User: The target is interleukin 22, a helical cytokine. What site does this 63-residue minibinder face?

Target sequence: MAALQKSVGSPLRDTLAAGCLLVMVLCAQRGAAAPITSHCRLNESDFQEPYIFNHTFTLAQKASLADNITDVRLIGNKLFHGIHQVTKRCYVLKQVLNFILEEVLFPQSDKFHPYMEKVVPFFSRLSKKLSQCHVESDNQHIQRNVQNLKNTVKKLGESGEIKVIGELNLLFTTLKRECAQVDQGWKMGY

Starting binder: NEELELMRQRFLRRVRQTEEFFDEMEEELDDEDDEEEEEEREELQFMRQRSRNLTRQIAEELQ

Expert: Its two helices lie across several target helices and a loop, a surface of mixed hydrophobic, polar and charged residues. Every structure and binding outcome here is predicted, and none is measured. Each trial mutates the best binder so far, called the parent sequence.

User: Binder R10 hydrogen-bonds to target N68 and the L65 backbone, while E24 forms a salt bridge with target R73. Is R10L/E24R harmful or helpful?

Expert: Very harmful, the predictions suggest, and the binder cannot be placed reliably. Leucine has no side-chain hydrogen bonds to offer, and R24 probably repels target R73, but either mutation could be responsible.

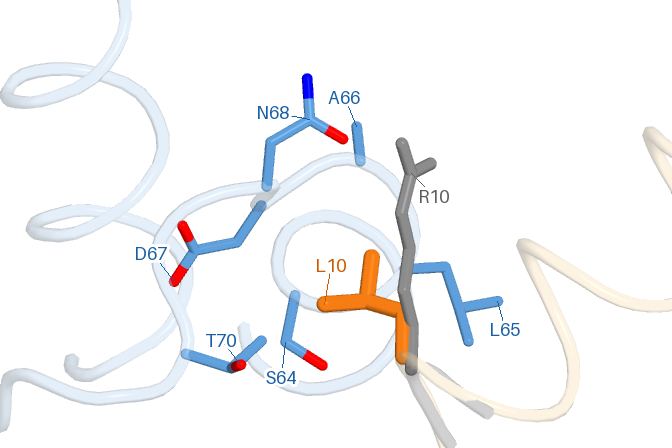
R10L overlaid on the parent's pose near target L65 and N68, with the old side chain gray, the new one orange and target residues blue. In every panel, a dashed line is a polar contact in that particular model; the text counts only contacts that most of the models share.

User: Binder Q17 hydrogen-bonds to the target's T70 backbone, and E61 pairs with target K62. What is your verdict on Q17P/E61S: a help, a hindrance, or neither?

Expert: A predicted hindrance. P17 only grazes target R73, S61 has no lasting contact, and binder R10 and R13 lose their hydrogen bonds to the target, though others form elsewhere. Proline may distort the first helix, and the lost salt bridge may add to the cost.

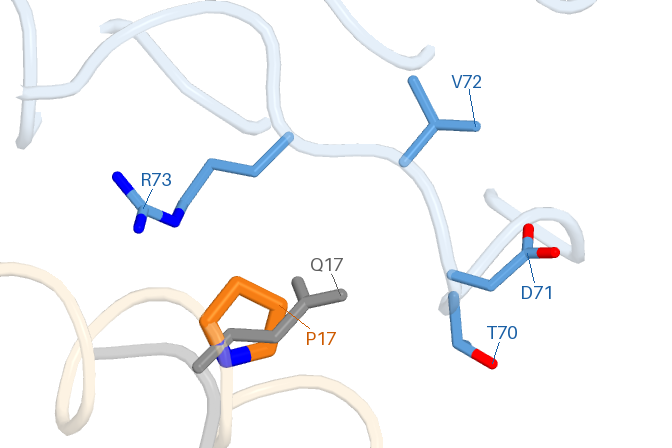
Q17P beside target T70 and R73.

User: Binder E32 sits in a loop without a steady partner. E43, on the second helix, pairs with target K176 but lies near target E44. Is E32R/E43K favourable?

Expert: Yes, it is predicted to be favourable, and it becomes the parent sequence. K43 forms a salt bridge with target E44, while R32 approaches the like-charged target R177. Turning repulsion into attraction at 43 is the likelier explanation, though the trial does not separate the two.

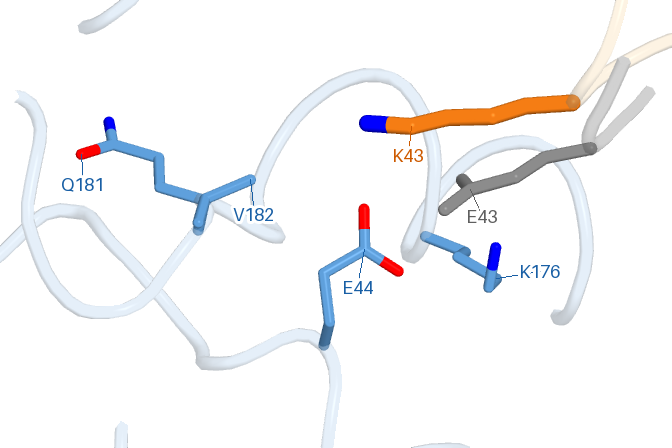
E43K beside target E44 and K176.

User: Binder R10 touches target L65, D67, N68 and T70; E28 pairs with target R89 and R177; K43 pairs with target E44; and I58 rests on target T58 and Q61. Does R10F/E28Q/K43R/I58A harm or help?

Expert: It harms predicted binding greatly. F10 rests on target N68, Q28 hydrogen-bonds to target N77, and R43 and A58 hardly reach the surface. The losses of salt bridges and packing probably add up.

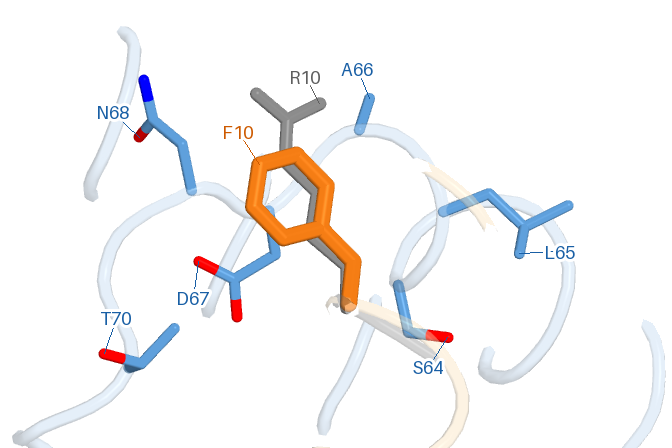
R10F beside target L65, D67 and N68.

User: Binder F22 lies against target T173, and L29 brushes target R177. Is F22L/L29Y a help, a hindrance, or neither?

Expert: A major hindrance in the prediction, which yields no trustworthy arrangement. Such modest contacts do not readily explain so large an effect.

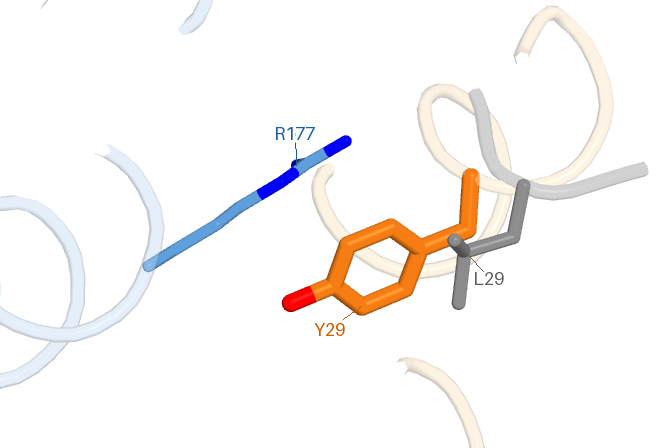
L29Y beside target R177.

User: Binder R13 touches and hydrogen-bonds to target T70, and L62 rests on target L65. Could you say whether R13K/L62Y is favourable?

Expert: Neutral, as computed, so the parent sequence stays. Both new residues keep the packing, although K13 lacks the hydrogen bond, which suggests that bond is dispensable.

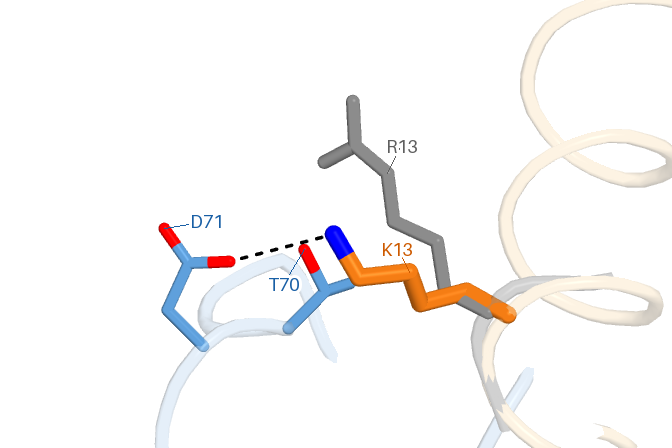
R13K beside target T70 and D71.

User: Binder E24 pairs with target R73, and E28 with target R89 and R177. Is E24A/E28I harmful or helpful?

Expert: Very harmful, according to the model, with no dependable placement of the binder. Removing both acids probably leaves these target arginines without the countercharges they need.

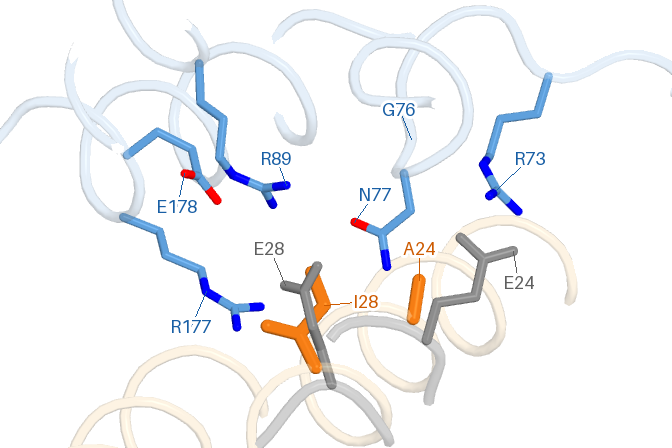
E24A/E28I overlaid on the parent's pose near target R73, R89 and R177.

User: Binder R10 hydrogen-bonds to the target's L65 backbone, and E28 has those two salt bridges. What is your verdict on R10Y/E28Q?

Expert: A hindrance to predicted binding. Y10 lies along target L65 through N68 without the backbone bond, and Q28 hydrogen-bonds to target N77 and R89. These neutral contacts may be poor substitutes for those of the charged side chains.

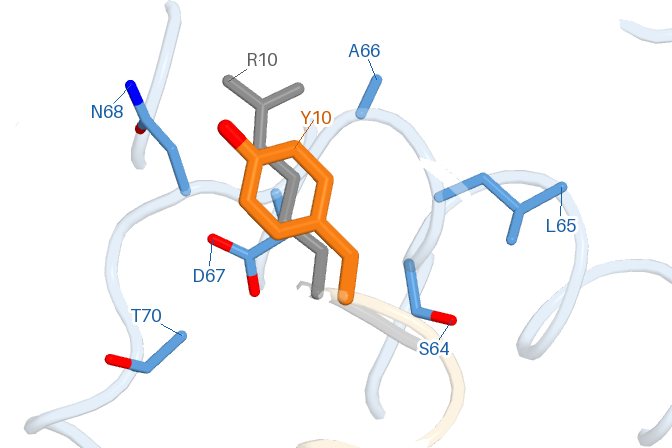
R10Y beside target L65, A66, D67 and N68.

User: Binder F21 sits against target G76, L170 and T173, and L54 against target N54 and F57. Is F21L/L54I a favourable change?

Expert: Neither favourable nor harmful in the prediction, so it is not kept. L21 retains target L170 and T173 but loses G76, while I54 adds target F53 and T58. Both patches seem to tolerate another hydrophobic shape, though a gain could mask a loss.

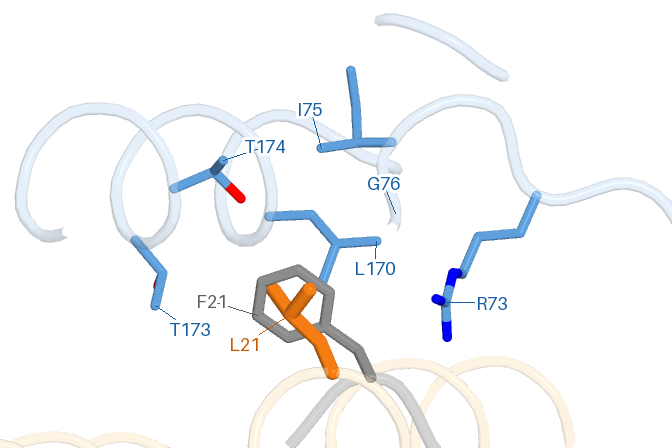
F21L beside target G76, L170 and T173.

User: Binder E24 pairs with target R73, and L54 covers target N54 and F57. Does E24L/L54M harm or help?

Expert: It is predicted to do great harm, leaving the binding geometry uncertain. Losing the acid is a plausible cause, since all three replacements of E24 so far behave this way, but each comes with another mutation.

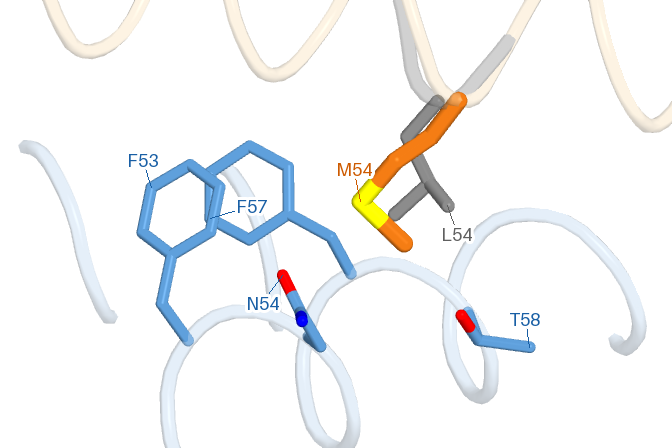
L54M beside target F53, N54 and F57.

User: Binder E20 has no stable target contact, and R50 leans on target F53. Is E20Q/R50A a help, a hindrance, or neither?

Expert: A hindrance, as modelled. Q20 skims target R73, A50 still touches target F53, and binder I58 loses target T58. Alanine may cover the aromatic ring less fully, and removing an acid may weaken attraction to the nearby arginine.

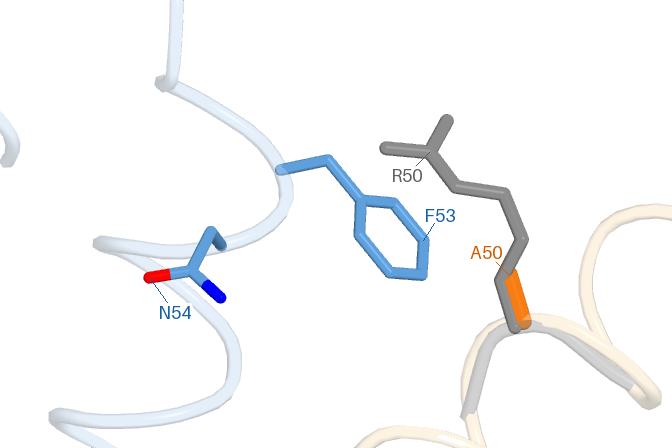
R50A beside target F53 and N54.

User: Binder F21 covers target G76, L170 and T173, while L54 meets target N54 and F57. Is F21S/L54E favourable?

Expert: No, strongly unfavourable in the prediction, and no credible bound arrangement emerges. Given the tolerated F21L/L54I, the likely lesson is that at least one of these positions needs hydrophobic bulk.

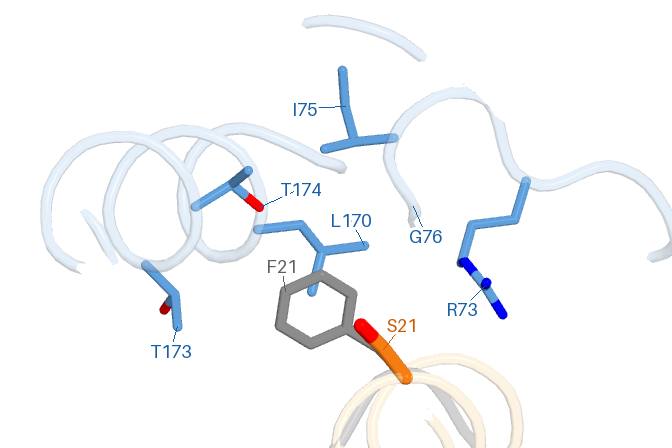
F21S overlaid on the parent's pose near target G76, L170 and T173.

User: One turn from F21 and that same patch, binder M25 rests on target T173 and R177. Is F21W/M25Q harmful or helpful?

Expert: Helpful, the predictions suggest, and both mutations join the parent sequence. W21 contacts target R73, L170 and T173 and hydrogen-bonds to the I75 backbone. Q25 hydrogen-bonds to target N77 and R177. Tryptophan's broad ring with its NH, and glutamine's amide, may both suit a hydrophobic patch with a polar rim.

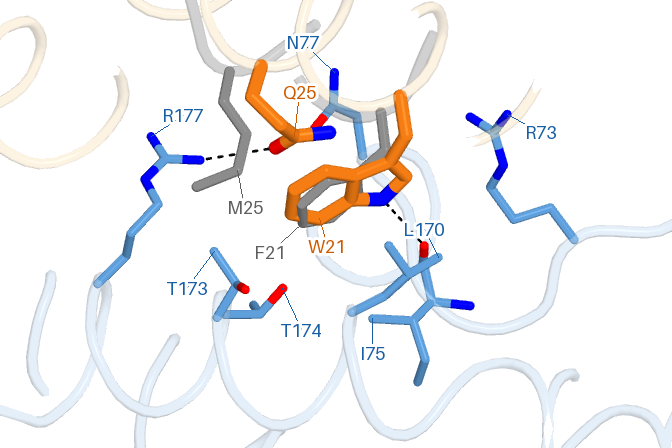
F21W/M25Q beside target I75, N77, L170 and R177.

User: Binder R10 hydrogen-bonds to target L65 and N68, F11 touches target Q61, W21 bonds to target I75, and R50 leans on target F53. What is your verdict on R10K/F11T/W21F/R50E?

Expert: A large predicted hindrance. K10 keeps the arginine's contacts and E50 still meets target F53, but T11 only brushes the target and F21 lacks the hydrogen bond. The cost probably lies in the smaller side chains at 11 and 21 or the reversed charge at 50.

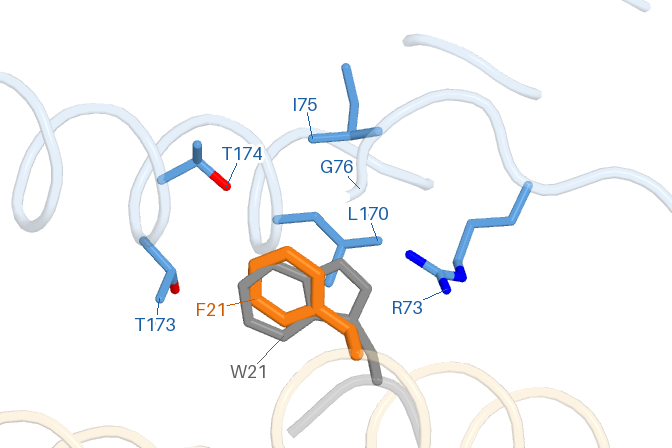
W21F beside target I75, G76, L170 and T173.

User: Binder F11 rests on target Q61, and L44 just reaches target R177. Could you say whether F11G/L44A is favourable?

Expert: No, it is computed to be very unfavourable. G11 grazes target L65, and A44 has no persistent contact. Few contacts disappear, so glycine may also destabilize the helix, or the binder may lose internal packing.

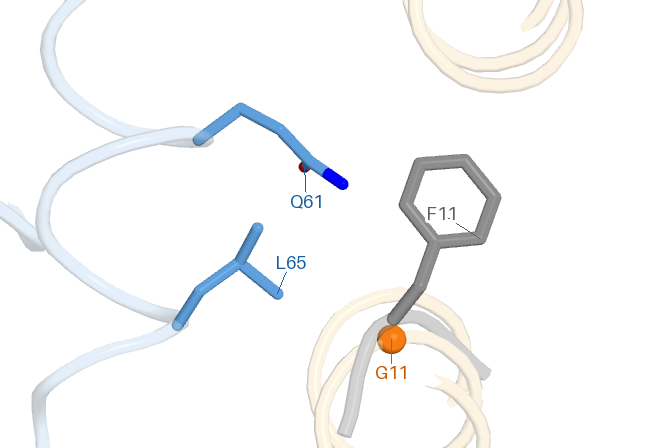
F11G beside target Q61 and L65.

User: Binder R14 touches target S64 and hydrogen-bonds to target N169 and the G166 backbone. E28 now pairs only with target R89. Does R14F/E28D harm or help?

Expert: It helps predicted binding and is carried forward. F14 nestles among target F57, A60, Q61, S64 and N169, while D28 forms salt bridges with both target R89 and R177. Burying a ring may outweigh the lost hydrogen bonds, and the shorter acid may fit better, but their shares are unknown.

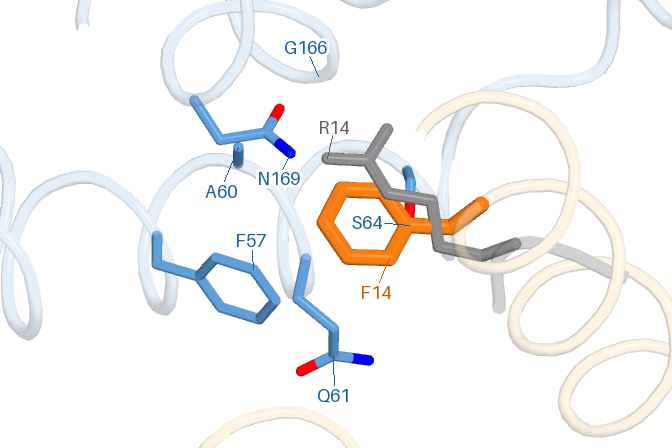
R14F beside target F57, A60, Q61, S64 and N169.

User: Binder R10 contacts target L65 and N68, T18 hydrogen-bonds to target N169, loop residue E36 has no steady partner, and K43 pairs with target E44. Is R10K/T18N/E36D/K43R a help, a hindrance, or neither?

Expert: A predicted help, making this the parent sequence. K10 keeps the bond to the target's L65 backbone and adds one to N68, N18 still bonds to target N169, and D36 stays unengaged. R43 retains target E44 and adds a bond to the target's K176 backbone, despite their like charges. The added bonds may explain the gain. R10K and K43R each also appear in a much poorer variant, so a group's outcome need not apply to every member.

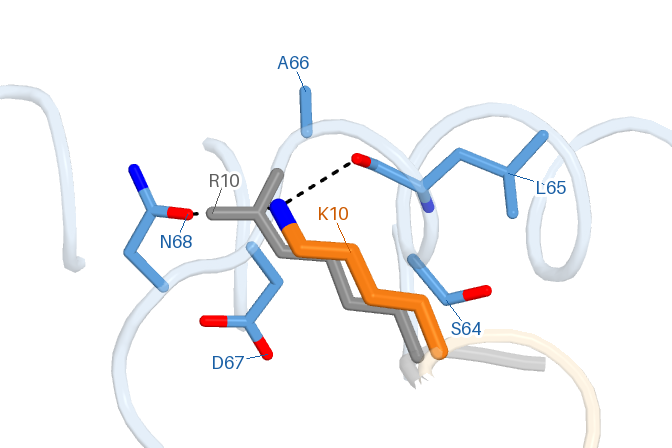
R10K beside target L65 and N68.

User: Which design is best overall?

Expert: The one carrying R10K/R14F/T18N/F21W/M25Q/E28D/E32R/E36D/E43R. It is predicted to bind far better than the starting design, with a confidently modelled interface.

Final binder: NEELELMRQKFLRFVRQNEEWFDEQEEDLDDRDDEDEEEERERLQFMRQRSRNLTRQIAEELQ

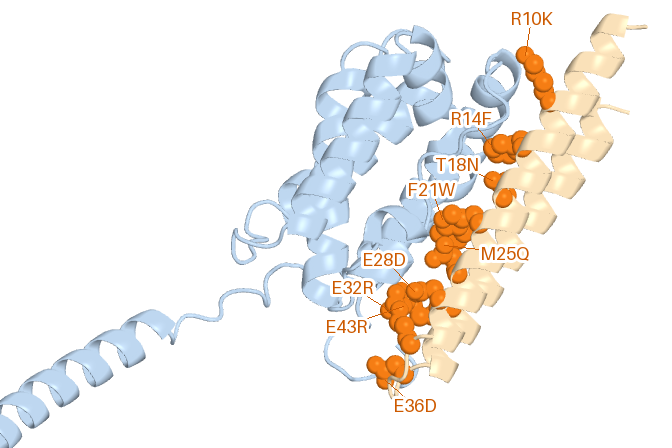
The final complex, with the target pale blue, the binder pale orange and side chains that differ from the start as orange spheres.

User: What does this target want from a binder?

Expert: The predictions favour a hydrophobic centre with matched polar edges, although every trial changes several residues, so individual roles remain inferences. On the binder's first helix, they favour aromatics: F14 against target F57 and A60, and W21 against target L170 and T173, supported by F11 and F22. On the second, M47, L54 and I58 supply nonpolar cover around target F53 and F57, alongside the long side chain of R50.

At the edges, they favour acids at binder 24 and 28 facing target R73, R89 and R177, and a positive residue at 43 facing target E44. Lysine or arginine at 10 can donate a hydrogen bond to the target's L65 backbone, while polar residues at 18 and 25 meet target N169 and N77.

The predictions argue against removing those acids, putting proline or glycine in the first helix, placing hydrophobic or aromatic residues at 10, or exchanging the hydrophobic pair at 21 and 54 for small polar or charged side chains.